The target is an aspartate kinase from Desulfobulbaceae, and the sequence used may be one domain of it. The site spans a helix, neighbouring strands and the loops around them. The binder is a 68-residue minibinder. Every structure here is a prediction, and every statement about binding is inferred from those structures, with nothing measured.

Target sequence: MDEHLPPPDDPRIDIGGIKFSPELVQYTCRQVSSADRSLSELLRQMAERRINLSFYCSGRDGELSRGTFCVAAADAVQVDRIFDGLSPDEAGANGQPWTGRVERITRIGTLTIFPHRRSPTLLGRVVASLAEAGIPIHSLCTSISALSVNIDFPLLDEAVAILGAVVDLPEHHSPFRPEFSITQIKR

Starting binder: MNISEEEMEAFLEQVQEEFGLSPETMEEVRELLEAMIKAYKKKGFEIDFSDEDELLDFLYQILEAMFN

At the start, the binder's second helix lies against target P120, T121, L123 and G124. The following loop runs along target P136 to S139, and the third helix reaches target G59, L140 and R118 to P120. Each step modifies the running best, initially this design, and is compared with it.

## Step 1: V29A

V29A is expected to reduce affinity sharply. Binder V29, in the second helix, rests against target P120, and with alanine the model finds no reliable bound arrangement. Losing two methyl groups probably weakens the nonpolar fit around the proline ring. The substitution is dropped.

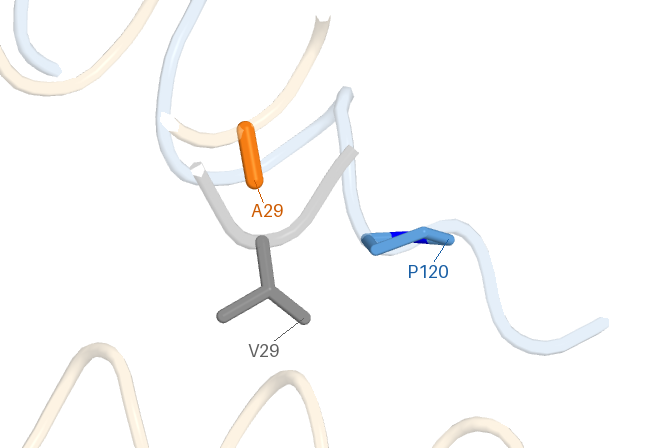
V29A near target P120, with the old side chain in gray, the new one in orange and target residues in blue. These views use one predicted model apiece and draw its polar contacts as dashes; the text counts only contacts that most of the models share.

## Step 2: A35P

The predicted effect of A35P is strongly negative. Binder A35 sits against target G124, where two helices approach closely, and the variant cannot be placed with confidence. Proline lacks a backbone NH and may distort the binder's second helix. Alanine stays.

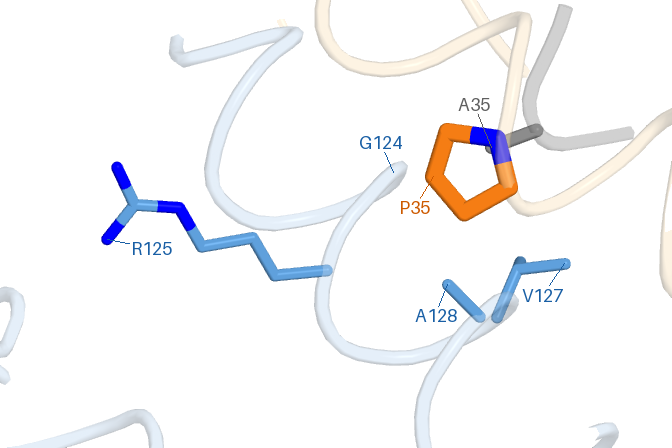
A35P laid onto the earlier design's pose, with target G124, R125, V127 and A128.

## Step 3: I62L

I62L is expected to enhance affinity. In the third helix, binder I62 contacts only target L140, whereas leucine also reaches L123 and C141. Binder M66 gains target L123 and T142, while binder I47 loses target S139 and binder D48 no longer lies near the like-charged target E103. Leucine branches farther from the backbone, which plausibly suits this hydrophobic patch. The variant becomes the running best.

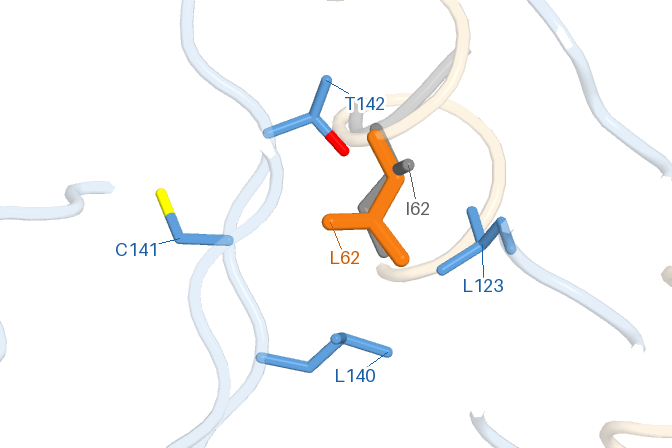
I62L with target L123, L140, C141 and T142.

## Step 4: E46K

With E46K, the design is more likely to bind, by the model. Both residues at this binder loop position contact target P136 and H138 and form a backbone hydrogen bond with I137. Elsewhere, binder E28 gains a hydrogen bond to the target T121 backbone, while binder I47 loses target H138 and binder M66 loses target T142. The charge reversal creates no salt bridge, and the local contacts do not explain the gain. K46 is carried forward.

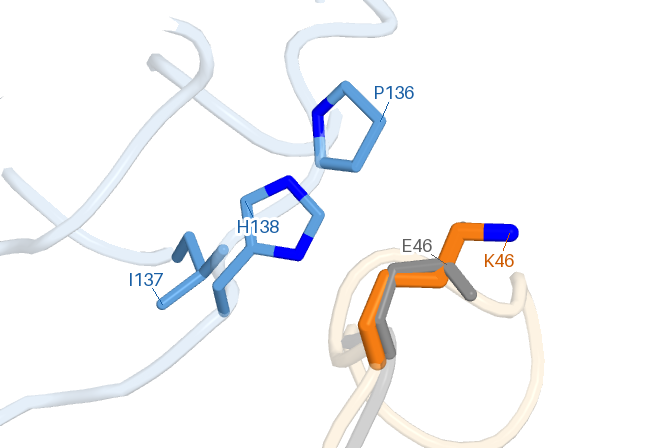
E46K with target P136, I137 and H138.

## Step 5: L32S, Q61Y and F67D

Together, L32S, Q61Y and F67D have a large negative predicted effect. Beforehand, binder L32 contacts target P120 and L123, binder Q61 contacts target G59, and binder F67 contacts target R118 and P120. No dependable complex emerges afterwards. Replacing two hydrophobic neighbours of P120 with polar residues is a plausible cause, but the tyrosine may also contribute. None is kept.

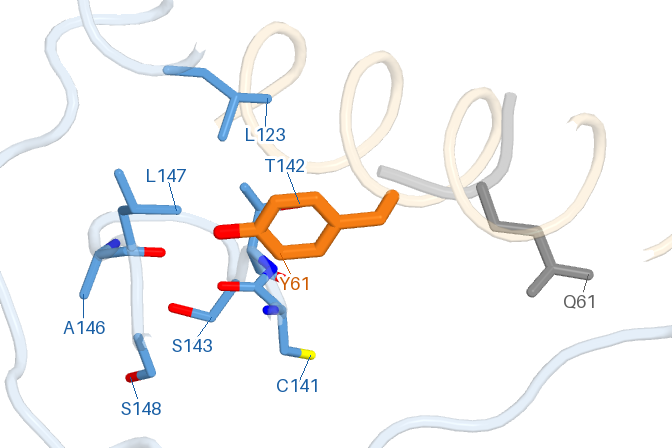
Q61Y laid onto the earlier design's pose, with target residues including L123, C141, T142 and S143.

## Step 6: D57E

D57E leaves predicted affinity about the same. Binder position 57, in the third helix, only grazes target R60 with either residue. The longer side chain keeps the charge and finds no new partner, consistent with a peripheral position. The running best retains D57.

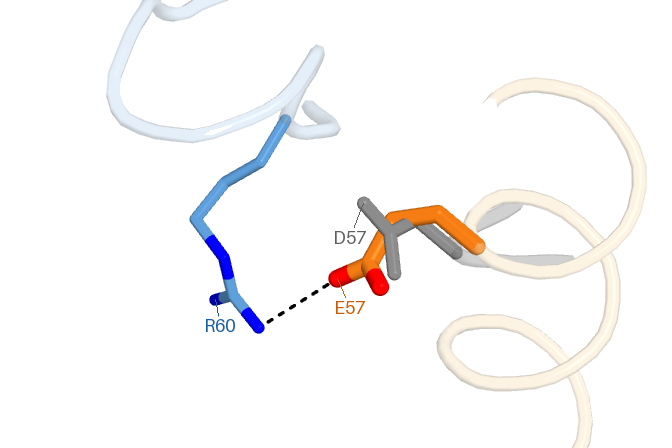
D57E with target R60.

## Step 7: M66V

M66V makes binding much less likely, by the model. Binder M66, near the end of the third helix, contacts target H116, R118, S119, P120 and L123. Valine keeps H116 and R118 and adds T142, but loses the others and a backbone hydrogen bond to R118. Binder F67 also loses its packing against target R118. The shorter side chain apparently cannot span this hollow, and methionine stays.

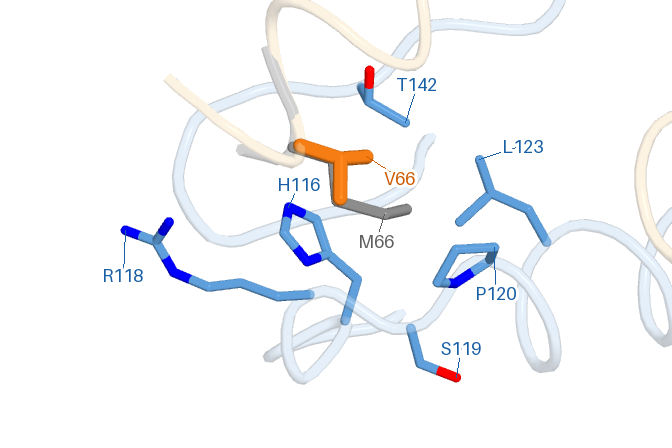
M66V with target H116, R118, S119, P120, L123 and T142.

## Step 8: M66S

A steep fall in affinity is also expected for M66S. The model no longer settles on a bound position. Serine is small and polar, so it probably cannot replace methionine's reach to target P120 and L123. The running best is unchanged.

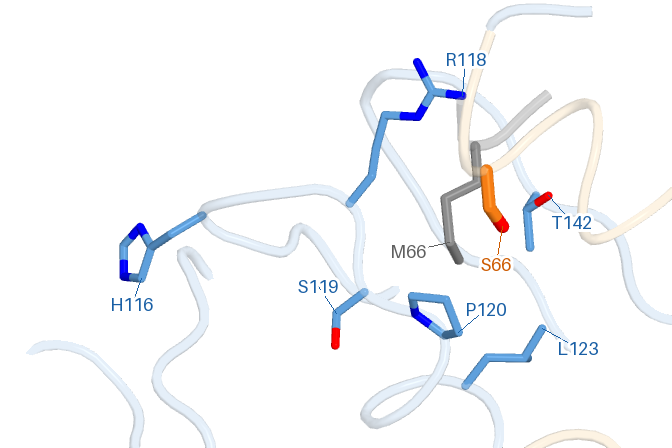
M66S with target H116, R118, S119, P120, L123 and T142.

## Step 9: I47M, D57E and A65G

The combined predicted effect of I47M, D57E and A65G is roughly neutral. In the binder loop, M47 keeps target S139 and adds H138. Binder E57 has no consistent partner, and G65 trades alanine's contact with target T142 for glancing contacts with T142, S143 and I144. Binder E54 loses its salt bridges to target R30 and R66. Either these changes matter little or they offset one another. The set is not adopted.

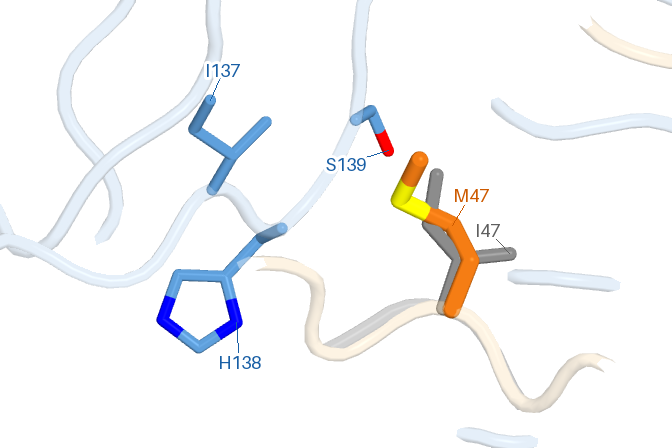
I47M with target I137, H138 and S139.

## Step 10: E28Y

For E28Y, the predicted effect is strongly negative. Binder E28, in the second helix, contacts target P120 and hydrogen bonds to both the side chain and backbone of T121. With tyrosine, the placement becomes uncertain. A carboxylate suits the exposed donors at the start of a helix, and an aromatic ring probably cannot reproduce that arrangement. E28 is retained.

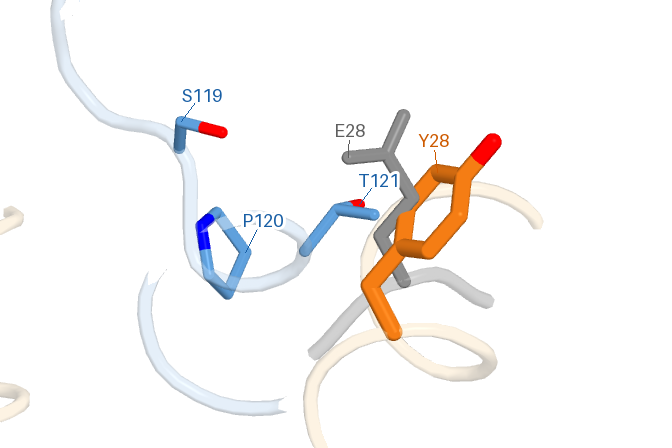
E28Y with target S119, P120 and T121.

## Step 11: V29F

V29F is expected to lower affinity greatly. As with alanine, the model offers no trustworthy complex once binder V29 is replaced. Since both a smaller and a larger nonpolar residue fare poorly, the fit beside target P120 seems to depend on shape as well as hydrophobicity. Valine stays.

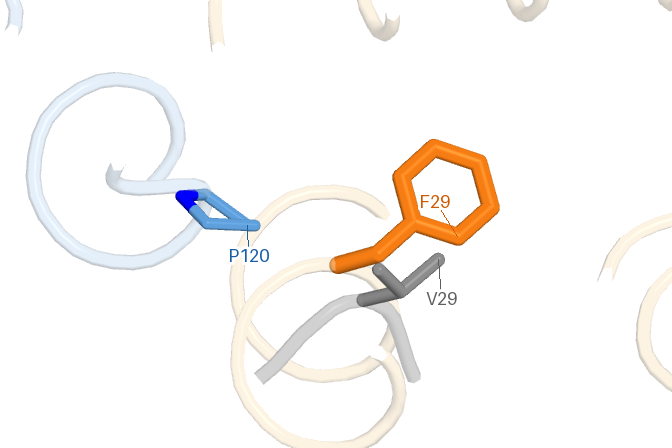
V29F laid onto the earlier design's pose, with target P120.

## Step 12: G44Q, F45I and A65G

G44Q, F45I and A65G together are expected to enhance affinity. In the binder loop, Q44 keeps the backbone hydrogen bond with target I137 and adds contacts with A131 and G134. Binder I45 keeps target I137 but gives up phenylalanine's contact with V127. Binder G65 only skims target H116 and T142 to I144, where alanine rested on T142.

Elsewhere, binder M36, K46 and L62 gain target L140, I137 and T142, respectively, while the salt bridge from binder K42 to target E132 is lost. The loop may seat more closely, but no single substitution can be credited. All three enter the running best.

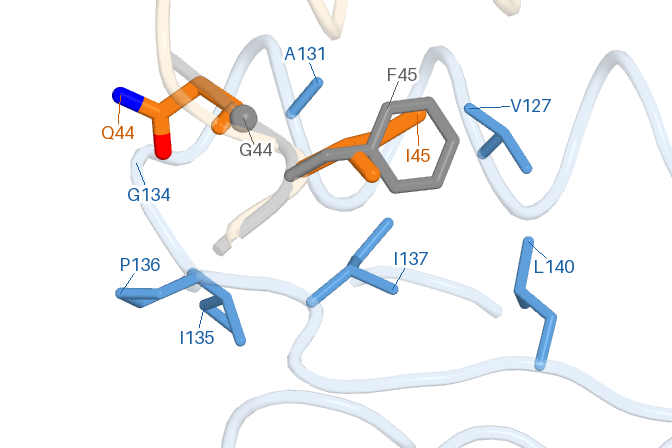
G44Q and F45I with target residues including V127, A131, G134 and I137.

## Step 13: V29W, K46A and D57S

By the model, a design with V29W, K46A and D57S is far less likely to bind. Binder W29 still touches target P120, but binder T25 loses that contact and E28 loses its bond to the target T121 backbone. Binder A46 keeps target H138 and the backbone bond with I137, yet loses side-chain contact with P136 and I137. Binder S57 remains marginal to target R60. The earlier position 29 variants make tryptophan a suspect, although alanine may share the blame. The set is discarded.

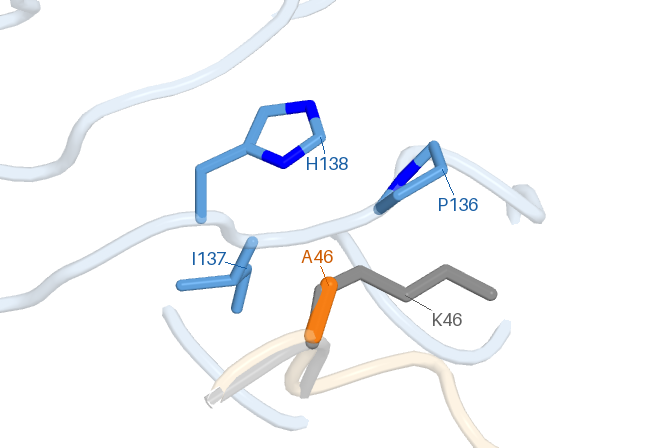
K46A with target P136, I137 and H138.

## Step 14: I45E, F58E and L62Q

The predicted effect of I45E, F58E and L62Q is large and negative. Binder E45 loses target I137, and binder E58 exchanges contact with target L140 for a salt bridge to R66. Binder Q62 stays against target L123, L140 and T142, loses C141, and hydrogen bonds to L140 and T142. Binder M36 also loses target V127 and L140. The new polar bonds apparently do not repay the lost hydrophobic burial, though the three effects cannot be separated. None is carried forward.

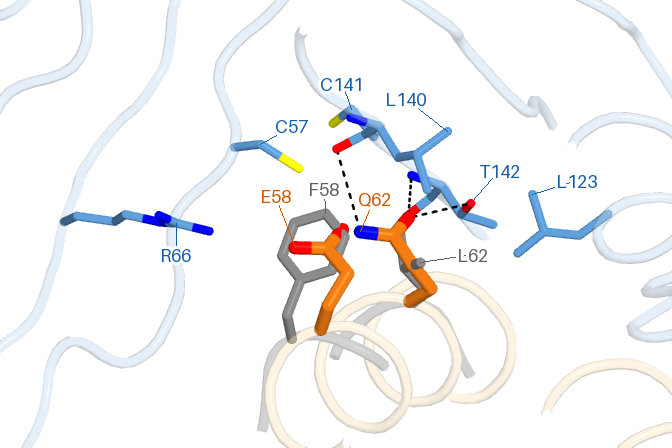
L62Q and F58E with target C57, R66, L123, L140, C141 and T142.

## Step 15: M66N

M66N is expected to reduce affinity substantially. Methionine's contacts with target H116, R118, S119, P120 and L123 give way to a hydrogen bond from asparagine to the R118 backbone, and the binder shifts. Binder T25 loses target P120 and M36 loses V127, while binder S50 gains contacts at target R60 and D61. As with valine and serine, a shorter side chain seems unable to anchor this end of the helix. M66 stays.

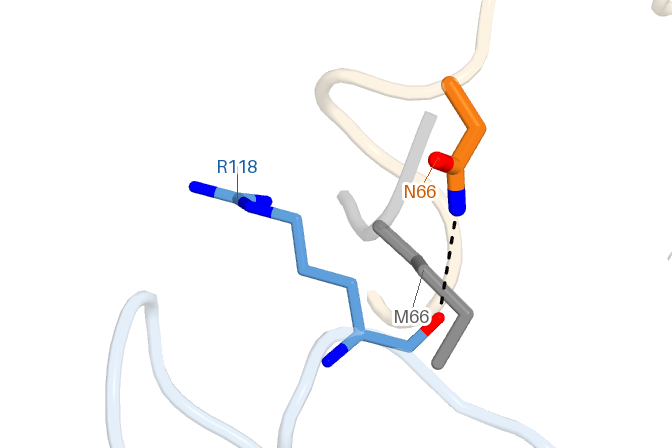
M66N with target R118, the old binder laid onto the new pose.

## The overall best design

The best design comes from step 12 and carries G44Q, F45I, E46K, I62L and A65G. It is predicted to be much more likely to bind than the start, and its interface is modelled with confidence.

Final binder: MNISEEEMEAFLEQVQEEFGLSPETMEEVRELLEAMIKAYKKKQIKIDFSDEDELLDFLYQLLEGMFN

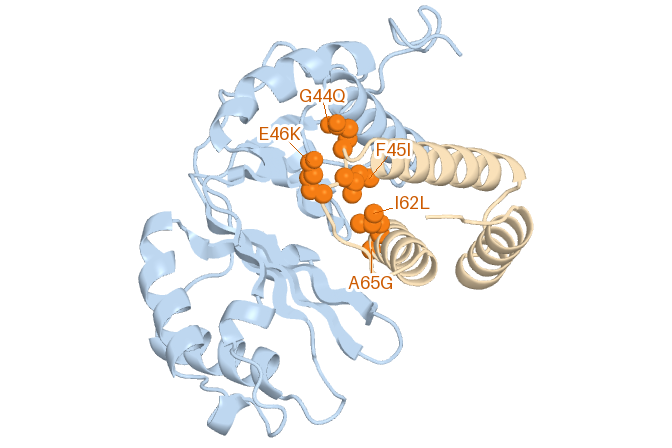
The final complex, with the target in pale blue, the binder in pale orange and side chains that differ from the start as orange spheres.

The predictions favor a close nonpolar fit around target P120, L123 and L140. On the binder, this means valine at 29, long and flexible methionine at 66, and leucine over isoleucine at 62. Hydrophobic L32, F58 and F67 also line this patch, although they are replaced only in combinations. Binder E28 supplies a carboxylate for target T121, and helix-compatible alanine is favored over proline at 35.

Along target I137, the predictions favor a binder loop that keeps its backbone hydrogen bonds, with K46 and, as a set, Q44 and I45 alongside G65 in the third helix. Binder position 57 accepts either acidic residue. The changes to avoid are shortening M66, resizing V29, putting tyrosine at 28 or proline at 35, and trading the hydrophobic centre for polar contacts.